A tyrosine stood out on one strand of the target, a DUF2007 domain-containing protein from Terriglobia, offering an aromatic surface in a site otherwise rich in glutamates and loops. A nanobody directed at this site was altered by one or two substitutions at a time, and each variant was compared with the current lead, the best design up to that point. All structures and binding effects here were predicted, not measured, and may be mistaken.

Target sequence: MKQAPAYFEGKEAVLVYIAKKLKDALRLEEIFTAAGLDYGVEADEYRGGVIFRSVRAGAFFYVLPENVEPACEIMRVNNYKPYLGEAPTV

Starting nanobody: EVQLVESGGGLVQPGRSLTLSCAASGFTVKYYIFGWYRQAPGKQRELVAAIGVTSTNYADSVKGRFTISRDNAKNSIYLQMNSLRPEDTALYYCARLNQYGKWGGRDYWGQGTQVTVSS

The predicted pose of the binder on its target:
């Protein structure tokens, strides 16, 4: 189920997808909701594009740690590639 | 319960190699980012190697000598340390790093494994 921000406050949340297009975000919401997965969605900014410094809006999908494996499996079956974290700069 | 347990530390001579292991339990390492940190007496803890899904990063002082890796089948993270120097002497920690800090959350730390490089 789509959960409000208060559901996640003070908890570790794992970012599992960044939707760059509204239709992809709305479709993933329908998929996660139909599967009974608890998730959050937040509009936020990411750096992307050809220049790497462009700021763009995206829909950030996140789950509690116990739901990471289910979320990734649901995404894989529906041809979404999960976002997985990258190594921080040293 | 999330747990990280480091092993593989010891006393070695300069120029030798060690492999540190970080065994994880309570979660699958596949989905998370990790760092190896070290702390020498009287110094601040420093990140020496980090691993994500498609990327790794290293401190300049260890580039070319240390390699971080992930083994999903063994649910473990490793640090291969080659060409060890006395200045690598430290307590080494494995950490699972918080990926999305907007809501808070925390890093998870092991208790550390001692590496001593001395003649």
């Amino acid at each position: 189920m789509k959960q409000a921000p208060a559901y996640f406050e003070g908890k570790e949340a794992v970012l599992v997808y960044i939707a760059k297009k509204l239709k992809d975000a709305l479709r993933l919401e329908e998929i996660f909701t139909a599967a009974g997965l608890d998730y959050g969605v937040e509009a936020d900014e990411y750096r992307g594009g050809v220049i790497f410094r462009s700021v763009r809006a995206g829909a950030f999908f996140y789950v509690l740690p116990e739901n990471v494996e289910p979320a990734c499996e649901i995404m894989r079956v529906n041809n979404y590639k999960p976002y997985l974290g990258e190594a921080p700069t040293v | 319960e999330v747990q990280l347990v480091e092993s593989g530390g010891g006393l070695v001579q300069p120029g030798r190699s060690l492999t540190l292991s970080c065994a994880a339990s309570g979660f699958t390492v596949k989905y998370y980012i990790f760092g190896w940190y070290r702390q020498a007496p009287g110094k601040q803890r420093e990140l020496v190697a980090a691993i994500g899904v498609t990327s790794t990063n290293y401190a300049d002082s260890v580039k070319g000598r240390f390699t971080i890796s992930r083994d999903n089948a063994k649910n473990s993270i490793y640090l291969q340390m080659n060409s060890l120097r006395p200045e690598d002497t430290a307590l080494y920690y494995c950490a699972r790093l918080n990926q999305y800090g907007k809501w808070g959350g925390r890093d998870y730390w092991g208790q550390g494994t001692q590496v001593t490089v001395s003649s």

Residues are numbered sequentially along each chain, not by an antibody scheme. In the starting model, the nanobody's CDR3 laid Y100 and W103 against that tyrosine, target Y62, while its R96 and K102 formed salt bridges with target E12 and E42, respectively. CDR2 followed the target loop from L84 to P88, largely through hydrogen bonds. In CDR1, Y31 rested on a target helix at V68, E69 and C72.

The first variant combined T54N and T56V in CDR2, and predicted affinity was essentially unchanged. Binder T54 had hydrogen-bonded to target E86 through both backbone and side chain, whereas asparagine only grazed target L84 and G85. Position 56 stayed at the fringe of target A87. The contacts did not explain why losing those bonds cost so little. The starting design remained the current lead.

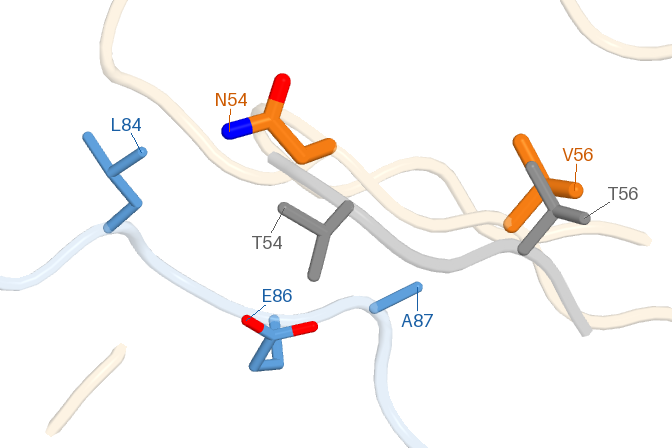
T54N and T56V are shown near target L84, E86 and A87, with old side chains in gray, new ones in orange and target residues in blue. In every panel, a dashed line is a polar contact in that particular model; a bond that most other predictions lack is treated as absent in the text.

Pairing T56I in CDR2 with G104E in CDR3 decreased predicted affinity. Isoleucine, like threonine, hardly reached target A87. The new glutamate brushed the target loop from G10 to A13, while binder W103 lost its backbone hydrogen bond with target G10 and its packing on E9, and binder Y100 left target A13. An acidic side chain near target E12 may have unsettled CDR3, although neither substitution was tested alone.

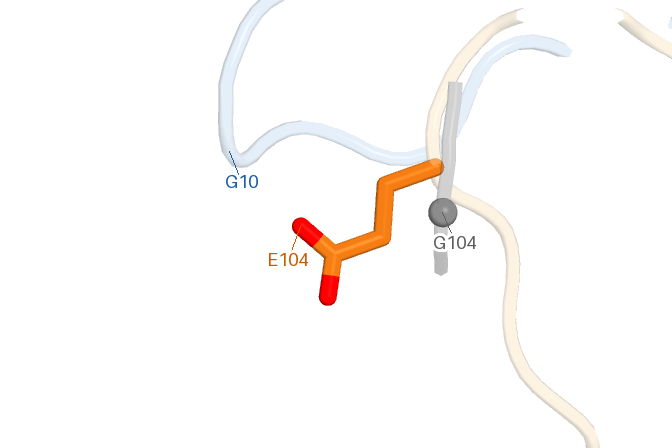
G104E is shown beside target G10.

With Y31P and I33V in CDR1, predicted affinity decreased sharply. Binder Y31 had covered target V68, E69 and C72, and I33 had rested on target G85. The variant could not be placed reliably, so its contacts were unknown. Proline removes an aromatic face and constrains the backbone, while valine shortens the side chain, and either could have contributed.

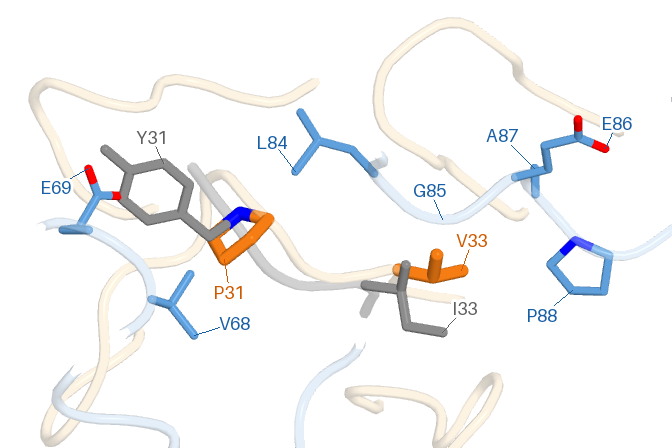
Y31P and I33V appear with target V68, E69 and the stretch from L84 to P88.

The single substitution V53N in CDR2 increased predicted affinity. Asparagine preserved valine's packing on target L84 and its backbone pairing with G85, and the backbone at position 53 now also hydrogen-bonded to target E86. Elsewhere, binder Y32 settled against target V14. Since the added bond came from the main chain, asparagine probably helped by letting CDR2 adopt a better-fitting shape. This variant became the current lead.

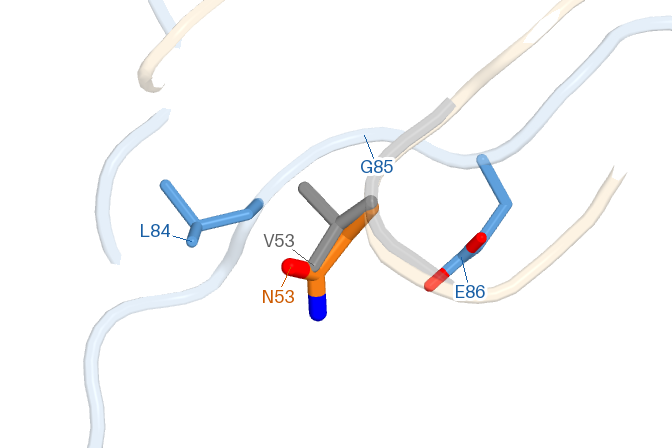
V53N is shown with target L84, G85 and E86.

Next came G52L in CDR2 with W103M in CDR3, and a large decrease in predicted affinity. In the current lead, W103 lay against target P5, F8, E9, A13, E42 and Y62, while G52 sat just off target G85 to A87. No dependable binding arrangement emerged for the variant. Methionine may have been a poor replacement for the broad indole ring, or leucine may have crowded CDR2.

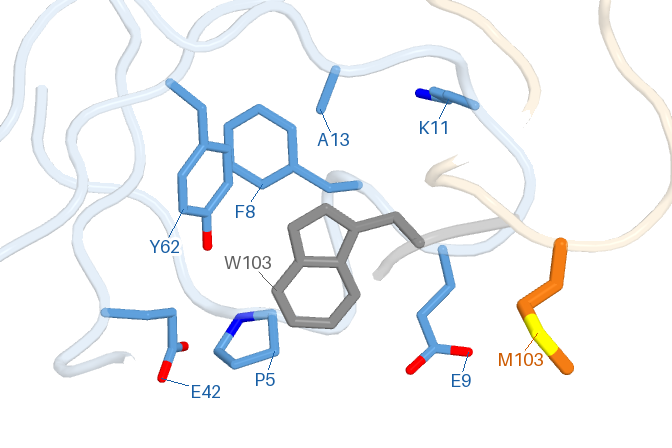
W103M, with the variant laid onto the earlier design's pose, appears among target residues including P5, F8, E42 and Y62.

Predicted affinity increased when Y100L and Y108R were made together in CDR3. Binder Y100 had contacted target A13, F60 and Y62 and hydrogen-bonded to D44, whereas leucine kept only A13 and Y62. Arginine at 108, like the tyrosine before it, only skimmed target E12, though its charge could suit that acidic neighbor. Binder G105 gained a backbone hydrogen bond with target K11, while W103 gave up target E9 and E42. A better-seated CDR3 may have outweighed the lost packing, but the credit could not be divided. Both substitutions joined V53N in the current lead.

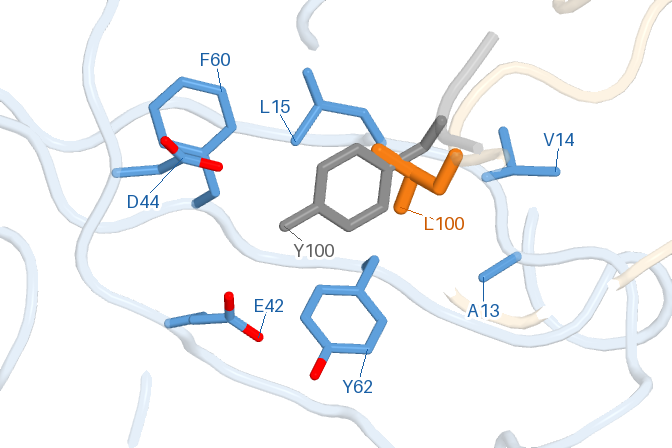
Y100L is shown among target residues including A13, D44, F60 and Y62.

A variant carrying K102R and G104M in CDR3 showed a steep decrease in predicted affinity. Arginine maintained the salt bridge to target E42 and added packing on E42 and D44, while methionine made only glancing contact with target E12 and A13. However, binder L100 came away from target A13 and Y62, and W103 lost its backbone bond with target G10. New contacts from binder T28, Y31 and Q99 apparently did not make up for this disturbance.

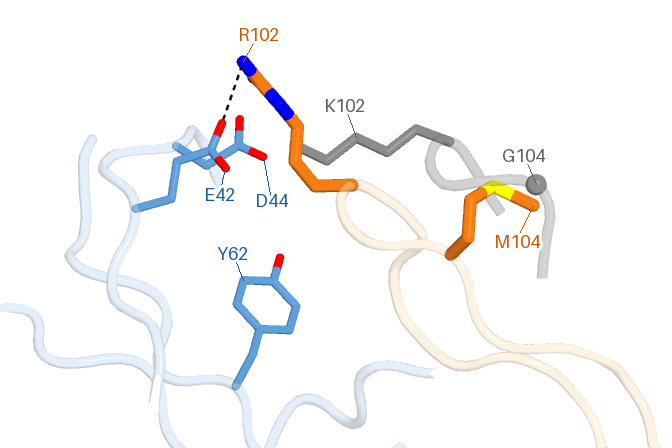
K102R and G104M appear with target E42, D44 and Y62, with the old binder laid onto the new pose.

On its own, W103L greatly decreased predicted affinity. Tryptophan had spanned target P5, F8 and Y62 and paired its backbone with G10, but leucine reached only Y62. The salt bridge from binder K102 to target E42 and the backbone bond from binder G105 to target K11 also disappeared. Hydrophobicity alone was evidently insufficient, and the large, flat ring seemed to hold the neighboring CDR3 residues in place.

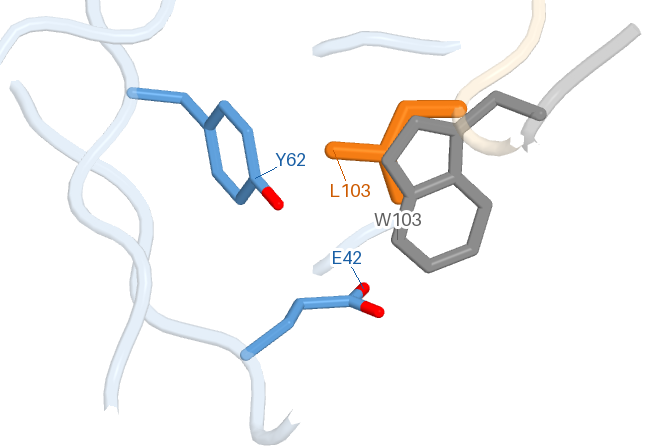
W103L is shown near target E42 and Y62, with the old binder superimposed on the new pose.

R106Q, further along CDR3, brought a large decrease in predicted affinity. The arginine had only brushed target E12, and glutamine made no lasting contact. Binder W103 picked up target G40 and E42 but lost its backbone bond with G10. So slight a direct contact explained little, though the positive charge may have complemented the acidic surface or supported the loop's shape.

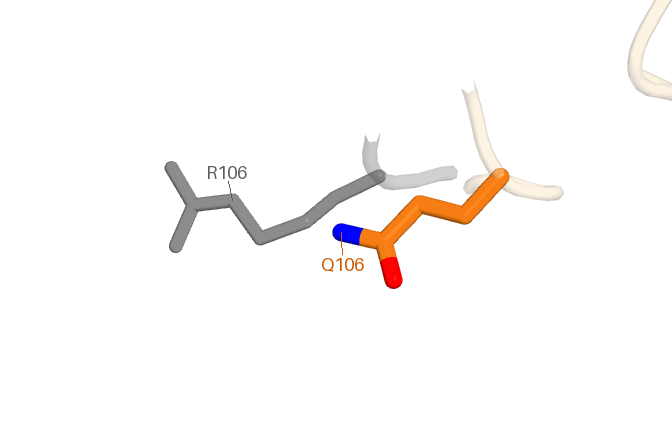
R106Q is shown with no target residue close enough to be drawn.

When L100Y was combined with K102R, predicted affinity decreased strongly. The restored tyrosine lay on target L15, F60 and Y62, without leucine's contact to A13. Arginine formed salt bridges with target D44 as well as E42, and binder W103 also engaged E42. These richer contacts did not account for the result, a reminder that added interactions need not improve a design. Neither substitution could be blamed alone.

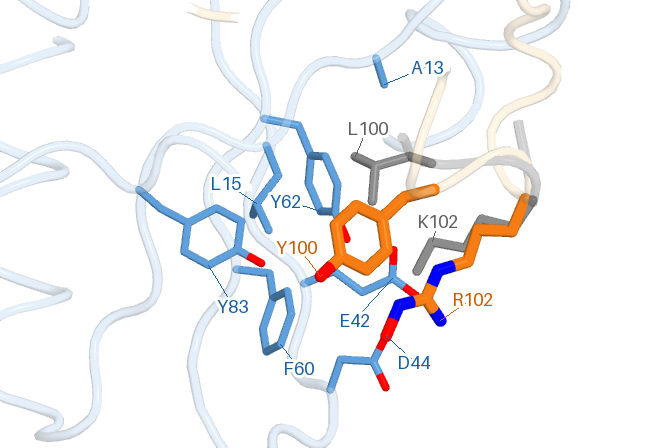
L100Y and K102R appear among target residues including A13, L15, E42, D44, F60 and Y62.

Introducing Q99P and W103R into CDR3 decreased predicted affinity by a wide margin. Proline replaced glutamine's faint contacts with packing on target L15 and a backbone hydrogen bond to R47. Arginine abandoned tryptophan's contacts with target P5, F8, G10 and Y62 and formed a salt bridge with E42, which binder K102 no longer did. The bond between binder G105 and target K11 went too. The variant appeared to have traded an aromatic anchor for a charge pairing that the current lead already had.

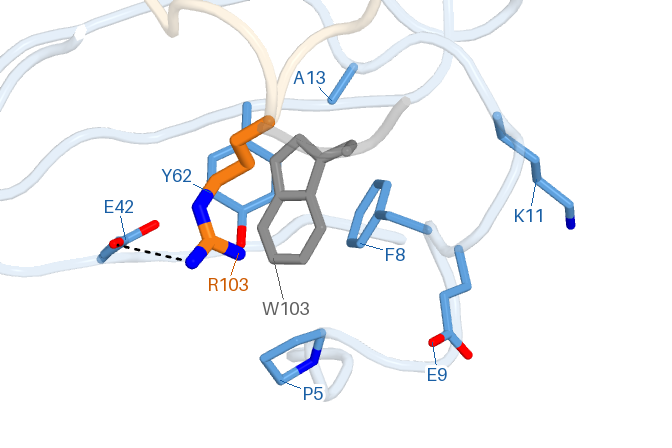
W103R is shown among target residues including P5, F8, E42 and Y62.

The reversion N53V produced a pronounced decrease in predicted affinity. Valine still touched target L84 and paired with the backbone of G85, but the bond to E86 was gone. Binder I33 and S55 also stopped packing against E86, and binder L100 left target A13. Asparagine was thus preferred to valine in two different backgrounds, plausibly because it organized the binder around E86.

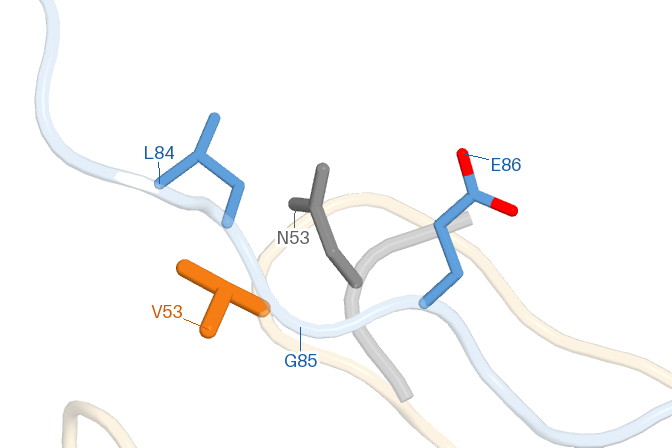
N53V appears beside target L84, G85 and E86.

Predicted affinity decreased steeply with G105D in CDR3. Glycine had paired its backbone with target K11, whereas aspartate found no stable partner. Binder W103 lost its bond with target G10, and S55 its packing on target E86. The close approach of the two backbones may have required glycine's small size and flexibility, and a negative charge near target E12 could have added repulsion.

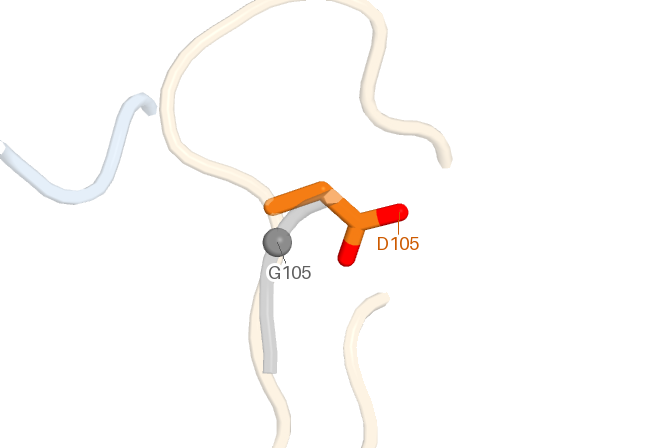
G105D is shown with the old binder laid onto the new pose and no target residue near enough to draw.

Together, N98D and G104Q in CDR3 led to a large decrease in predicted affinity. Binder N98 had rested against target E12, which the like-charged aspartate scarcely touched. Glutamine at 104 grazed E12 instead of G10. As in the variant containing G104M, binder L100 lost target A13 and Y62, and W103 lost its bond with target G10. The recurrence suggested that a side chain at 104 distorted the loop, although a second substitution was always present.

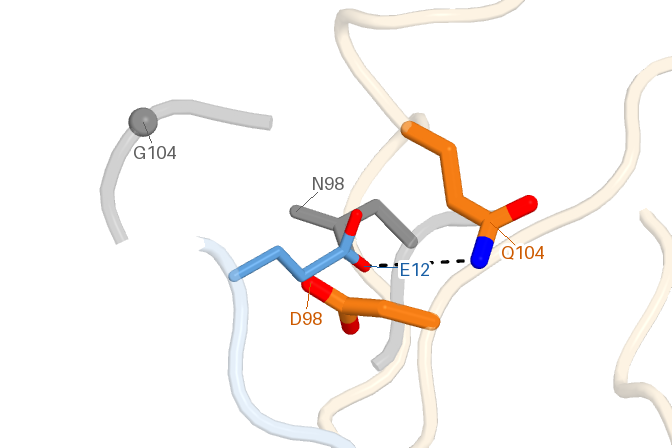
G104Q and N98D appear near target E12, with the old binder overlaid on the new pose.

N53F in CDR2 was tried with R96N in CDR3, and predicted affinity decreased greatly. Binder N53 had engaged target L84 to E86, and R96 had formed a salt bridge with target E12. The modelled complex was too uncertain to reveal new contacts. A bulky ring at 53 and the loss of charge at 96 were both plausible causes.

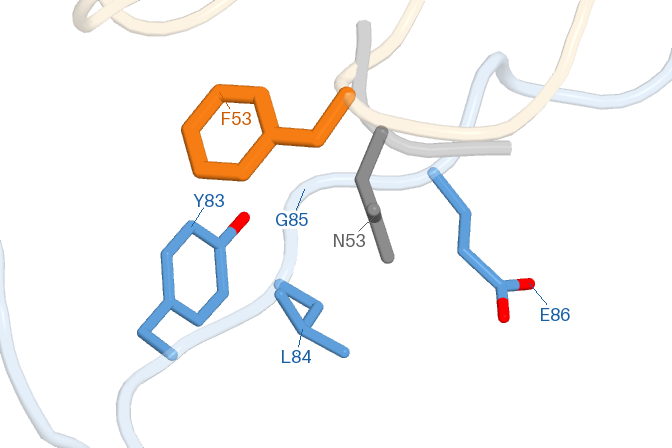
N53F is shown with target Y83, L84, G85 and E86.

For I33Y in CDR1 with G105W in CDR3, the result was a sharp decrease in predicted affinity. Binder I33 had lain against target G85 and E86, and G105 had bonded to the backbone of target K11. No trustworthy placement was found for this variant. Both substitutions put large rings where the binder ran close to a target loop, so crowding was a reasonable guess.

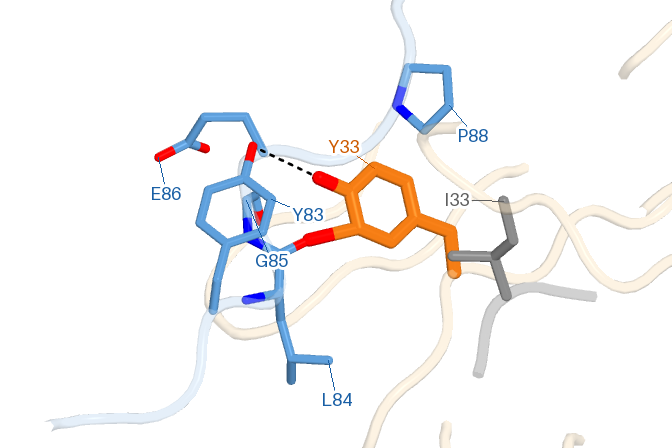
I33Y appears with target Y83 to E86 and P88.

Combining I51L and N53T in CDR2 strongly decreased predicted affinity. Position 51 remained in marginal contact with target A87. Threonine kept the contacts with target L84 and G85 and added a side-chain hydrogen bond to the G85 backbone, but lacked the bond to E86. Binder T54 and I33 lost their hold on E86 too, and gains in CDR3, including a salt bridge from R108 to target E12, did not compensate. Since losing the T54 bonds had been tolerated earlier, position 53 seemed the likelier cause, though I51L could not be excluded.

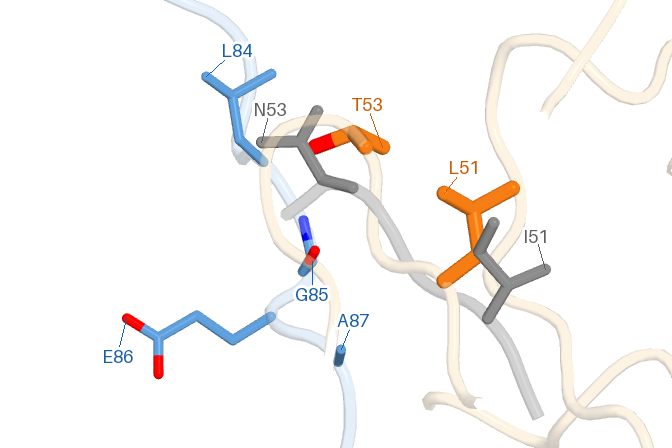
N53T and I51L are shown along target L84 to A87.

The best design overall carried V53N, Y100L and Y108R. Its predicted affinity was greatly increased over the starting nanobody's, and its interface was modelled with moderate confidence.

Final nanobody: EVQLVESGGGLVQPGRSLTLSCAASGFTVKYYIFGWYRQAPGKQRELVAAIGNTSTNYADSVKGRFTISRDNAKNSIYLQMNSLRPEDTALYYCARLNQLGKWGGRDRWGQGTQVTVSS

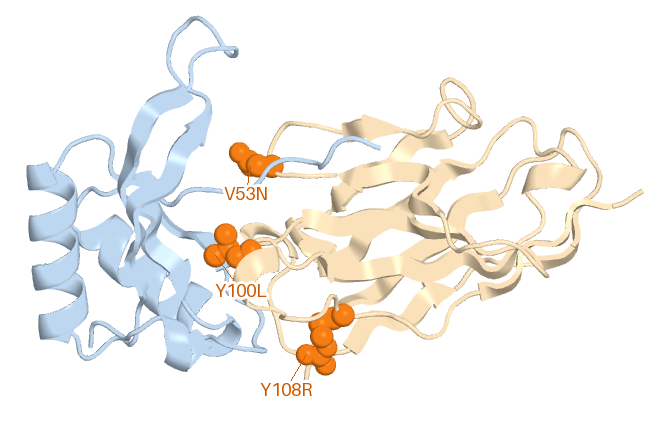
The whole final complex is shown with the target in pale blue, the binder in pale orange and the side chains that differ from the start as orange spheres.

Against this target, the predictions favored a binder that fitted closely along two loops. At the target's N-terminal loop, that meant tryptophan at binder position 103, spanning target P5, F8 and nearby Y62 and pairing with the backbone of G10, followed by glycines at 104 and 105. At the C-terminal loop, it meant asparagine at binder position 53, with T54, S55 and N57 supplying hydrogen bonds along target E86 to P88, although T54 appeared replaceable. Binder Y31 on the target helix and I33 against the loop provided further packing.

The favored CDR3 was also positively charged, with R96 and K102 meeting target E12 and E42, and R106 mattering despite little direct contact. Leucine at 100 and arginine at 108 were supported as a pair. The predictions disfavored replacing W103, N53 or R106, and every variant that added a side chain at 104 or 105 or an acidic residue to CDR3 fared worse. Extra side-chain contacts never rescued a variant that had lost the backbone pairing with target G10.